Side-chain variants of a nanobody modelled against a thioesterase family protein

The starting design is a nanobody (VHH) that has no confidently predicted way of sitting on its target, a thioesterase family protein. All structures and binding effects described here come from computation, and none has been measured.

Target sequence: MFVYQVEPRFSETDALGHINNTVVPVWFEQGRTPVFQLFNPDLALNQWNLILKKMEVDFVAQIYLYSPVEIRTTLKAVGNTSFTLHQEVWQKEQLVAQGDCVMVHFDYEKQASAPIPAAVREKLLPHMV

Starting nanobody: EVQLVESGGGLVQAGGSLRLFCAASGFTFSDYHFSWLRQAPGKRREWVALIISHGRTHYADSVKDRFTISRDNAKNTVSLQMNSLKPEDTAIYFCARVDLIEKDGLFTVKTYWGQGTQVTVSS

In silico complex, binder last:
């Protein structure tokens, strides 16, 4: 499981004093950085090799400003060229948001999906549920 | 029935070494991947090391260069050599068999756990 800590920002609040739901996808992307590094260690834009195909987000509870959040990322399933991540937002030991996303390993020069390398597949195993 | 039994836990001083063993039975040992995980008091279970059926190894950054996972297919055992131990390594250590399950062209994981063995590192 990959874990990422985030401090909610005052600018991210809505008119009701809660963190805006639209922030959750941004936090999920930040939480995927360790996964990106398995495919592209330097995060080099000219070597970028992943596409986000689909994302779902369930908003479970309100998220508040003055407490850190923890983004938890696991591998739910791995196909030949694609994989599904499950991501969760936790605040004060409570689940506040969750969702799945589908990522595709992609060769931009060939404009096609590509098999996940065996070495990368092995590095994903510890993070599968 | 899949059985995993951990042993070799105990009390050790900081900077010391300890070797954990996992005895496996009820399946063809050489076909499977194995992991060590640990759980400190009040913390979530964390992955420590993985050994693939063909012998390649992977480590969490926190233990890299200090811990060594190995397997003995003749004895049906997985081992974890722990060197340069720190108080932060204090935890219950679990051996796990990691199964890849294919369903509808997708691979998922099923994990079989042992009971765990306590490691305590005193300062």
């Amino acid at each position: 499981m990959f874990v990422y800590q985030v401090e909610p920002r005052f600018s991210e609040t809505d008119a009701l004093g809660h963190i805006n739901n639209t922030v959750v996808p941004v936090w999920f992307e930040q939480g995927r950085t360790p996964v990106f590094q398995l495919f592209n260690p330097d995060l080099a834009l000219n070597q970028w090799n992943l596409i986000l195909k689909k994302m779902e987000v369930d908003f479970v509870a309100q998220i508040y400003l003055y407490s850190p959040v923890e983004i938890r990322t696991t591998l739910k399933a791995v196909g030949n060229t694609s994989f599904t991540l499950h991501q969760e937002v936790w605040q004060k030991e409570q689940l506040v948001a969750q969702g799945d996303c589908v990522m595709v390993h992609f060769d931009y020069e060939k404009q096609a999906s590509a098999p996940i390398p065996a070495a990368v597949r092995e590095k994903l195993l510890p993070h599968m549920v | 029935e899949v059985q995993l039994v951990e042993s070799g836990g105990g009390l050790v001083q900081a900077g010391g070494s300890l070797r954990l063993f996992c005895a496996a039975s009820g399946f063809t040992f050489s076909d499977y991947h194995f992991s060590w995980l640990r759980q400190a008091p009040g913390k979530r279970r964390e992955w420590v090391a993985l050994i693939i059926s063909h012998g390649r190894t992977h480590y969490a950054d926190s233990v890299k260069d200090r811990f060594t996972i190995s397997r003995d297919n003749a004895k049906n055992t997985v081992s974890l050599q722990m060197n340069s131990l720190k108080p932060e390594d204090t935890a219950i250590y679990f051996c796990a068999r990691v199964d890849l399950i294919e369903k509808d062209g997708l691979f998922t994981v099923k994990t079989y756990w042992g009971q765990g063995t306590q490691v305590t590192v005193s300062s």

Residues are numbered sequentially along each chain, not by an antibody scheme. Each step makes one swap in the best design so far and is ranked against that design.

The predicted binding outcome for I52T, in the nanobody's CDR2, is a loss relative to the start. Threonine keeps the branched shape of isoleucine but is smaller and carries a hydroxyl. Neither version has a reliable placement, so no contact explains the result.

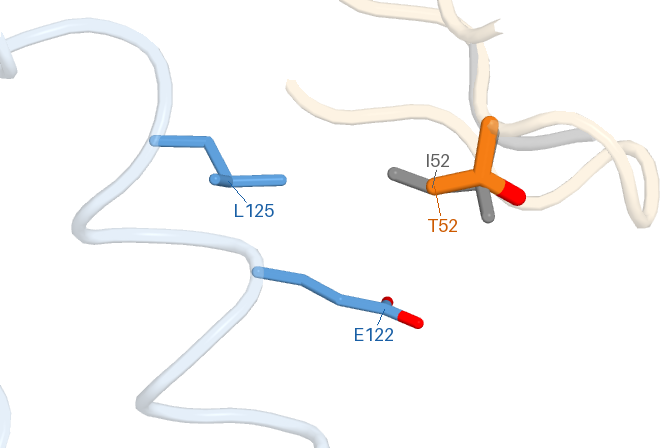
The I52T swap with target Glu122 and Leu125, showing the old side chain in gray, the new one in orange and target residues in blue. Throughout, dashed lines are the polar contacts of just the one model drawn; only those that persist from model to model count as bonds in the text.

When it comes to L106G, in CDR3, modelled binding gets worse. Glycine removes a hydrophobic side chain and loosens the backbone. Either could be costly, but the complex remains too uncertain to tell them apart.

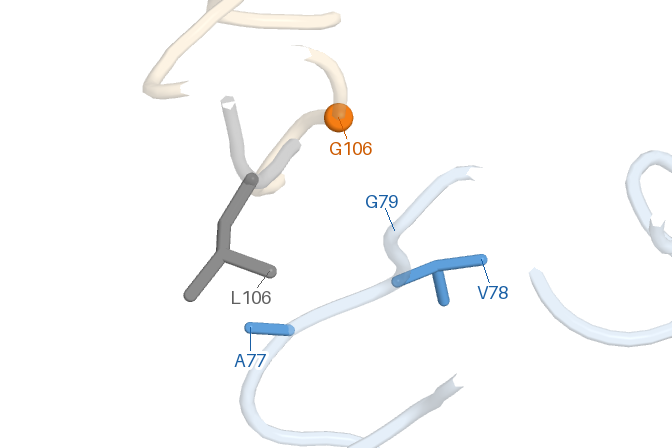
The L106G swap with target Ala77, Val78 and Gly79.

Back in CDR2, I52N pushes computed binding downward. Asparagine is close to isoleucine in size but ends in a polar amide. The nanobody still has no settled position, so a need for hydrophobic character here is only an inference.

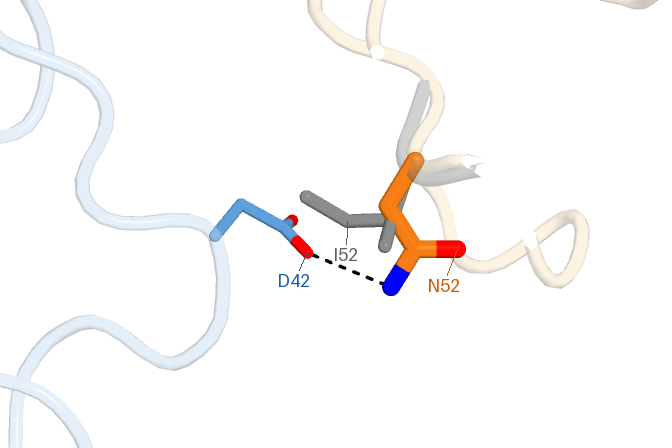
The I52N swap with target Asp42, the old binder overlaid on the new pose.

One would expect the R56S variant to bind more weakly than the best design so far. This CDR2 swap trades a long, positively charged side chain for a short, neutral one, with no dependable contacts before or after.

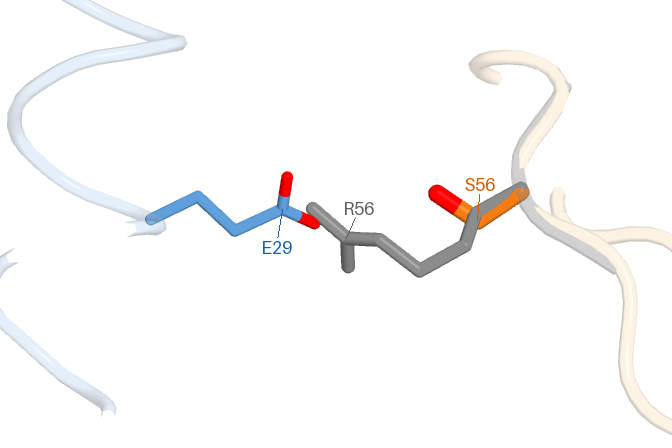
The R56S swap with target Glu29, the old binder overlaid on the new pose.

Upon H58Y, also in CDR2, the complex is predicted to form less readily. Tyrosine retains an aromatic ring but places its hydrogen-bonding group farther out. The uncertain geometry cannot show whether that extra reach is responsible.

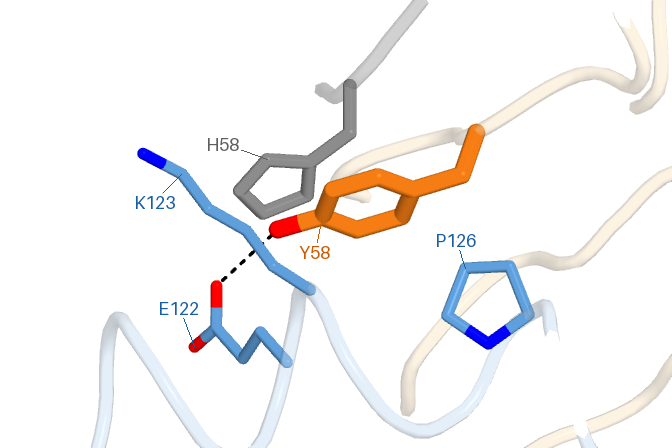
The H58Y swap with target Glu122, Lys123 and Pro126.

The next step examines R56K, and the prediction is reduced binding. Lysine preserves the charge but lacks the flat guanidinium group of arginine. Taken with serine, this suggests that charge alone is not enough, although no trustworthy pose supports the idea.

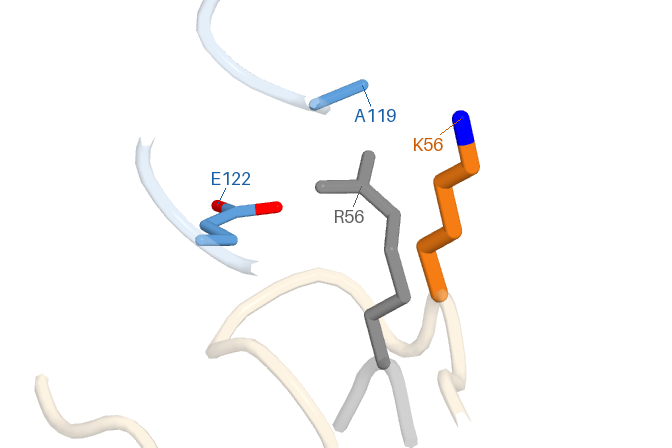
The R56K swap with target Ala119 and Glu122.

For F107P, in CDR3, the computed outcome against the best design so far is a loss. Proline removes the aromatic ring, restricts the backbone and has no amide hydrogen to donate. Placement on the target stays unresolved, and so does the cause.

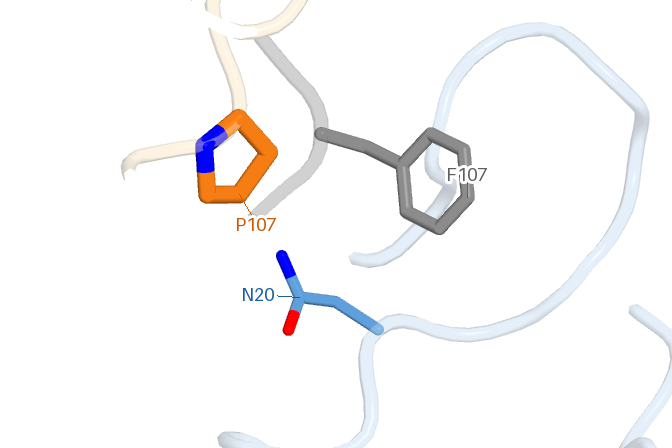
The F107P swap with target Asn20, the old binder overlaid on the new pose.

With L50D, at the beginning of CDR2, predicted binding gets worse. A hydrophobic leucine gives way to a short carboxylate, which is generally costly to bury. Again there is no credible interface against which to check this.

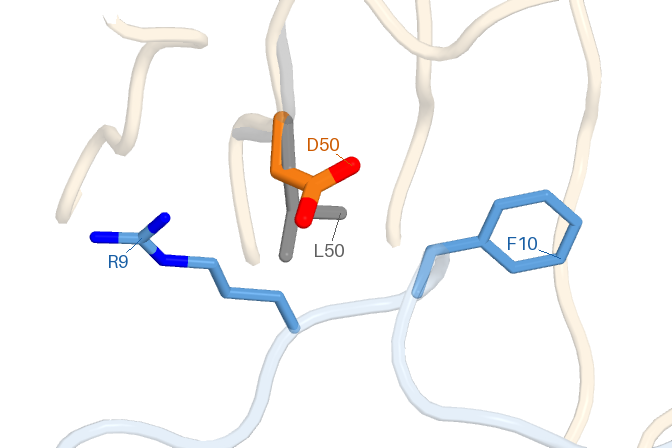
The L50D swap with target Arg9 and Phe10, the old binder overlaid on the new pose.

The I52L swap moves modelled binding downward. Leucine matches isoleucine in size and hydrophobicity but branches at a different carbon. Contacts remain undefined, yet the result implies that shape matters at this position as well as polarity.

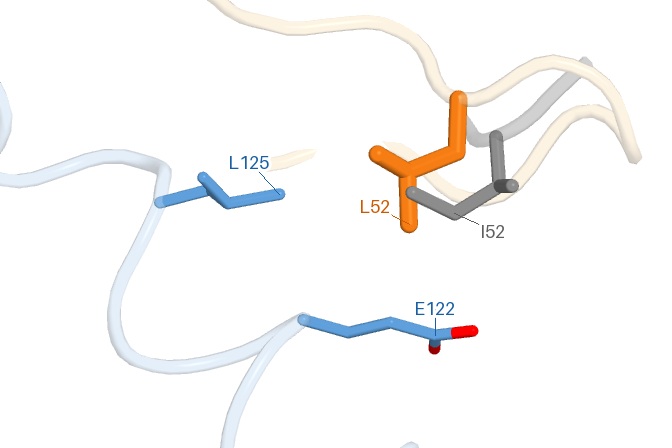
The I52L swap with target Glu122 and Leu125.

The I52R variant is expected to bind more weakly than the start, which is still the best design so far. Arginine adds length and charge without settling the pose. Isoleucine thus outranks small polar residues, its own isomer and a large basic residue, which points to a specific fit.

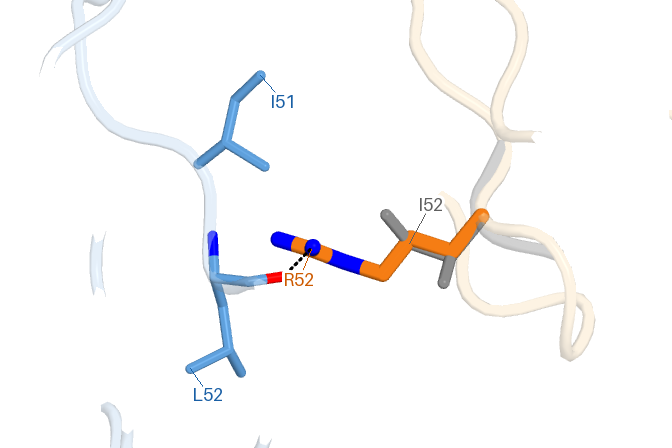
The nanobody's I52R swap with target Ile51 and Leu52, the old binder overlaid on the new pose.

Upon F107E, the modelled complex forms more readily. The nanobody now takes a defined position, in which its Glu107 makes a backbone-to-backbone hydrogen bond with Val78, on a target strand, and a salt bridge with Arg121, on a target helix. The gain could come from adding the carboxylate or from removing the bulky ring, and this step cannot separate the two. F107E is carried forward.

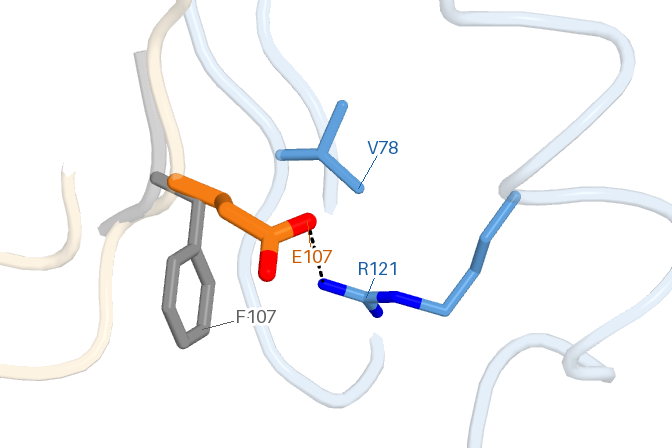
The F107E swap with target Val78 and Arg121.

The following step examines H54S, and the prediction is enhanced binding. Neither histidine nor the smaller serine at this CDR2 position touches the target consistently, and nearby nanobody Arg56 loses its packing against target Glu122. The contacts therefore do not explain the gain. H54S joins F107E in the best design so far.

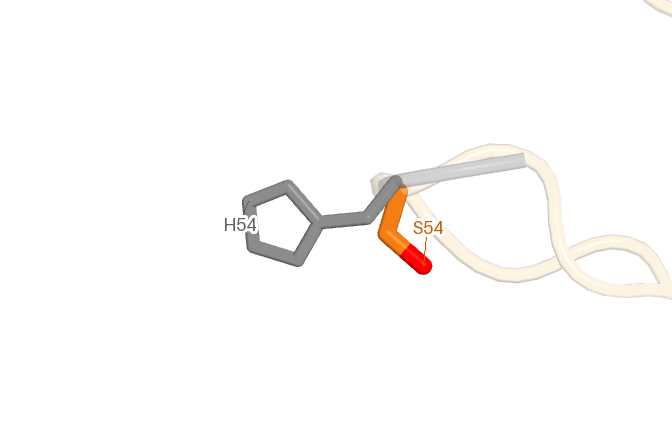
The H54S swap, with no target residue near enough to be drawn.

The predicted outcome for T111R, compared with that double variant, is a gain. Thr111, in CDR3, has no lasting contact with the target, whereas Arg111 hydrogen-bonds to the backbone of target Leu125 and Met128. These lie where a helix runs into a loop, a place that typically exposes carbonyl oxygens and plausibly suits a long, positively charged donor. T111R is kept.

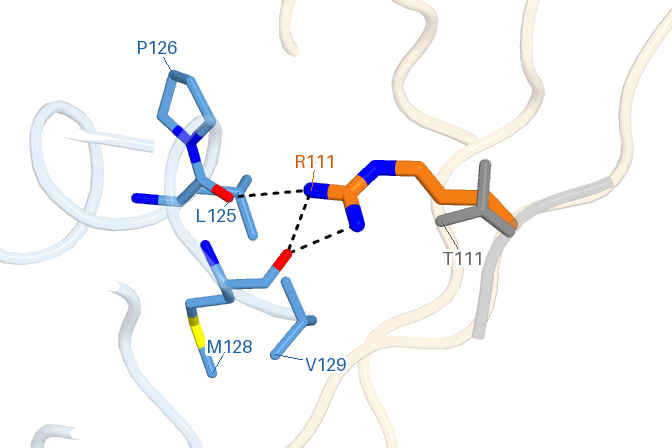
The T111R swap with target Leu125, Pro126, Met128 and Val129.

When it comes to E107I, computed binding stays about where it is. Isoleucine gives up the salt bridge to target Arg121 but keeps the backbone hydrogen bond to Val78. The charge therefore appears dispensable, or isoleucine makes up for it through its preference for an extended backbone. Phenylalanine may accommodate that pairing poorly, and proline more poorly still. With no clear improvement, Glu107 stays.

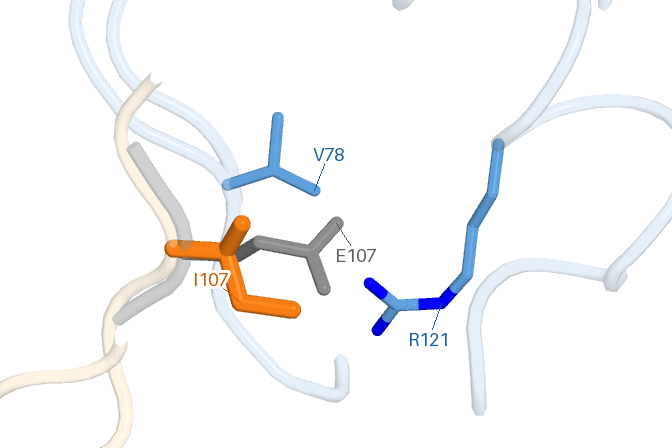
The E107I swap with target Val78 and Arg121.

The R111E swap pushes predicted binding sharply downward. Where arginine bonds to the backbone of target Leu125 and Met128, the glutamate variant no longer has a reliable placement at all. A carboxylate cannot donate those hydrogen bonds and is probably repelled by the carbonyl oxygens. Arg111 is retained.

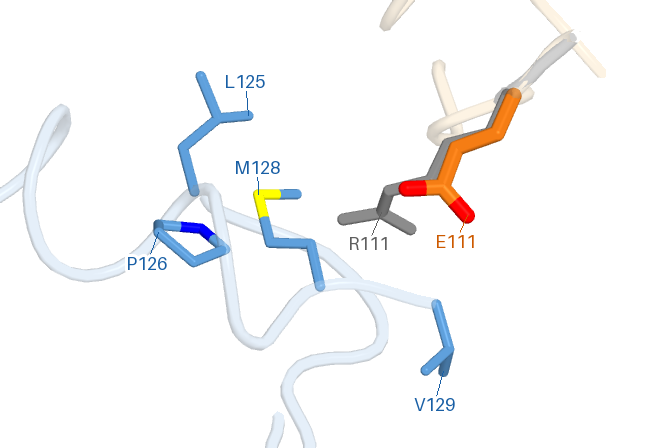
The R111E swap with target Leu125, Pro126, Met128 and Val129, the variant overlaid on the earlier design's pose.

The best design overall is H54S/F107E/T111R. It ranks far above the start in predicted binding, although its interface is modelled with only moderate confidence.

Final nanobody: EVQLVESGGGLVQAGGSLRLFCAASGFTFSDYHFSWLRQAPGKRREWVALIISSGRTHYADSVKDRFTISRDNAKNTVSLQMNSLKPEDTAIYFCARVDLIEKDGLETVKRYWGQGTQVTVSS

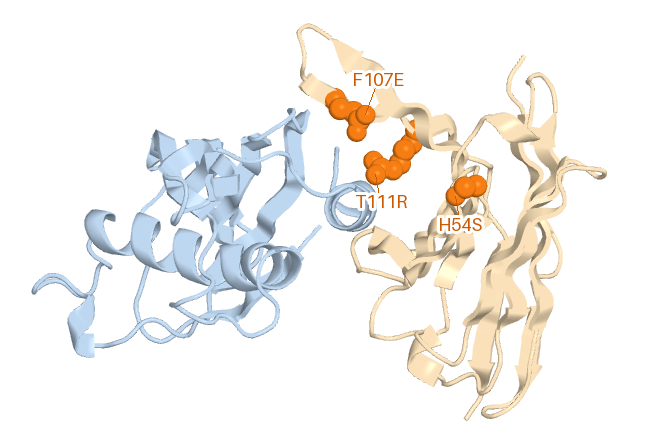
The whole final complex, with the target in pale blue, the nanobody in pale orange and the side chains that differ from the start as orange spheres.

The predictions favor a binder that covers the target helix from Arg121 to Pro126 and reaches the neighboring strand. Hydrophobic side chains meet the nonpolar part of this site. Nanobody Leu50, Val98 and Leu100 lie against target Leu125, nanobody Trp47 and Leu50 against Pro126, and nanobody Val109 against Met128. On the strand, target Ala77 is met by nanobody Leu106 and Thr108. This packing may explain, in hindsight, why aspartate at 50 and glycine at 106 fare poorly.

CDR2 also gathers around target Glu122, which receives packing from Ile52, a salt bridge from Arg56 and a hydrogen bond from His58, while His58 additionally rests on target Lys123. The predictions favor keeping all three, though their alternatives are compared only in designs of uncertain pose. Framework Arg44 touches target Met1 and pairs with Glu70 while lying near the like-charged Arg72, and no swap tests its contribution.

In CDR3, the predictions favor a residue at 107 that allows backbone pairing with target Val78, with glutamate and isoleucine serving about equally, and a long hydrogen-bond donor, arginine, at 111. Serine is preferred to histidine at CDR2 position 54, for reasons the contacts leave open. The choices to avoid are phenylalanine or proline at 107, loss of the leucines at 50 and 106, and, above all, a negative charge at 111.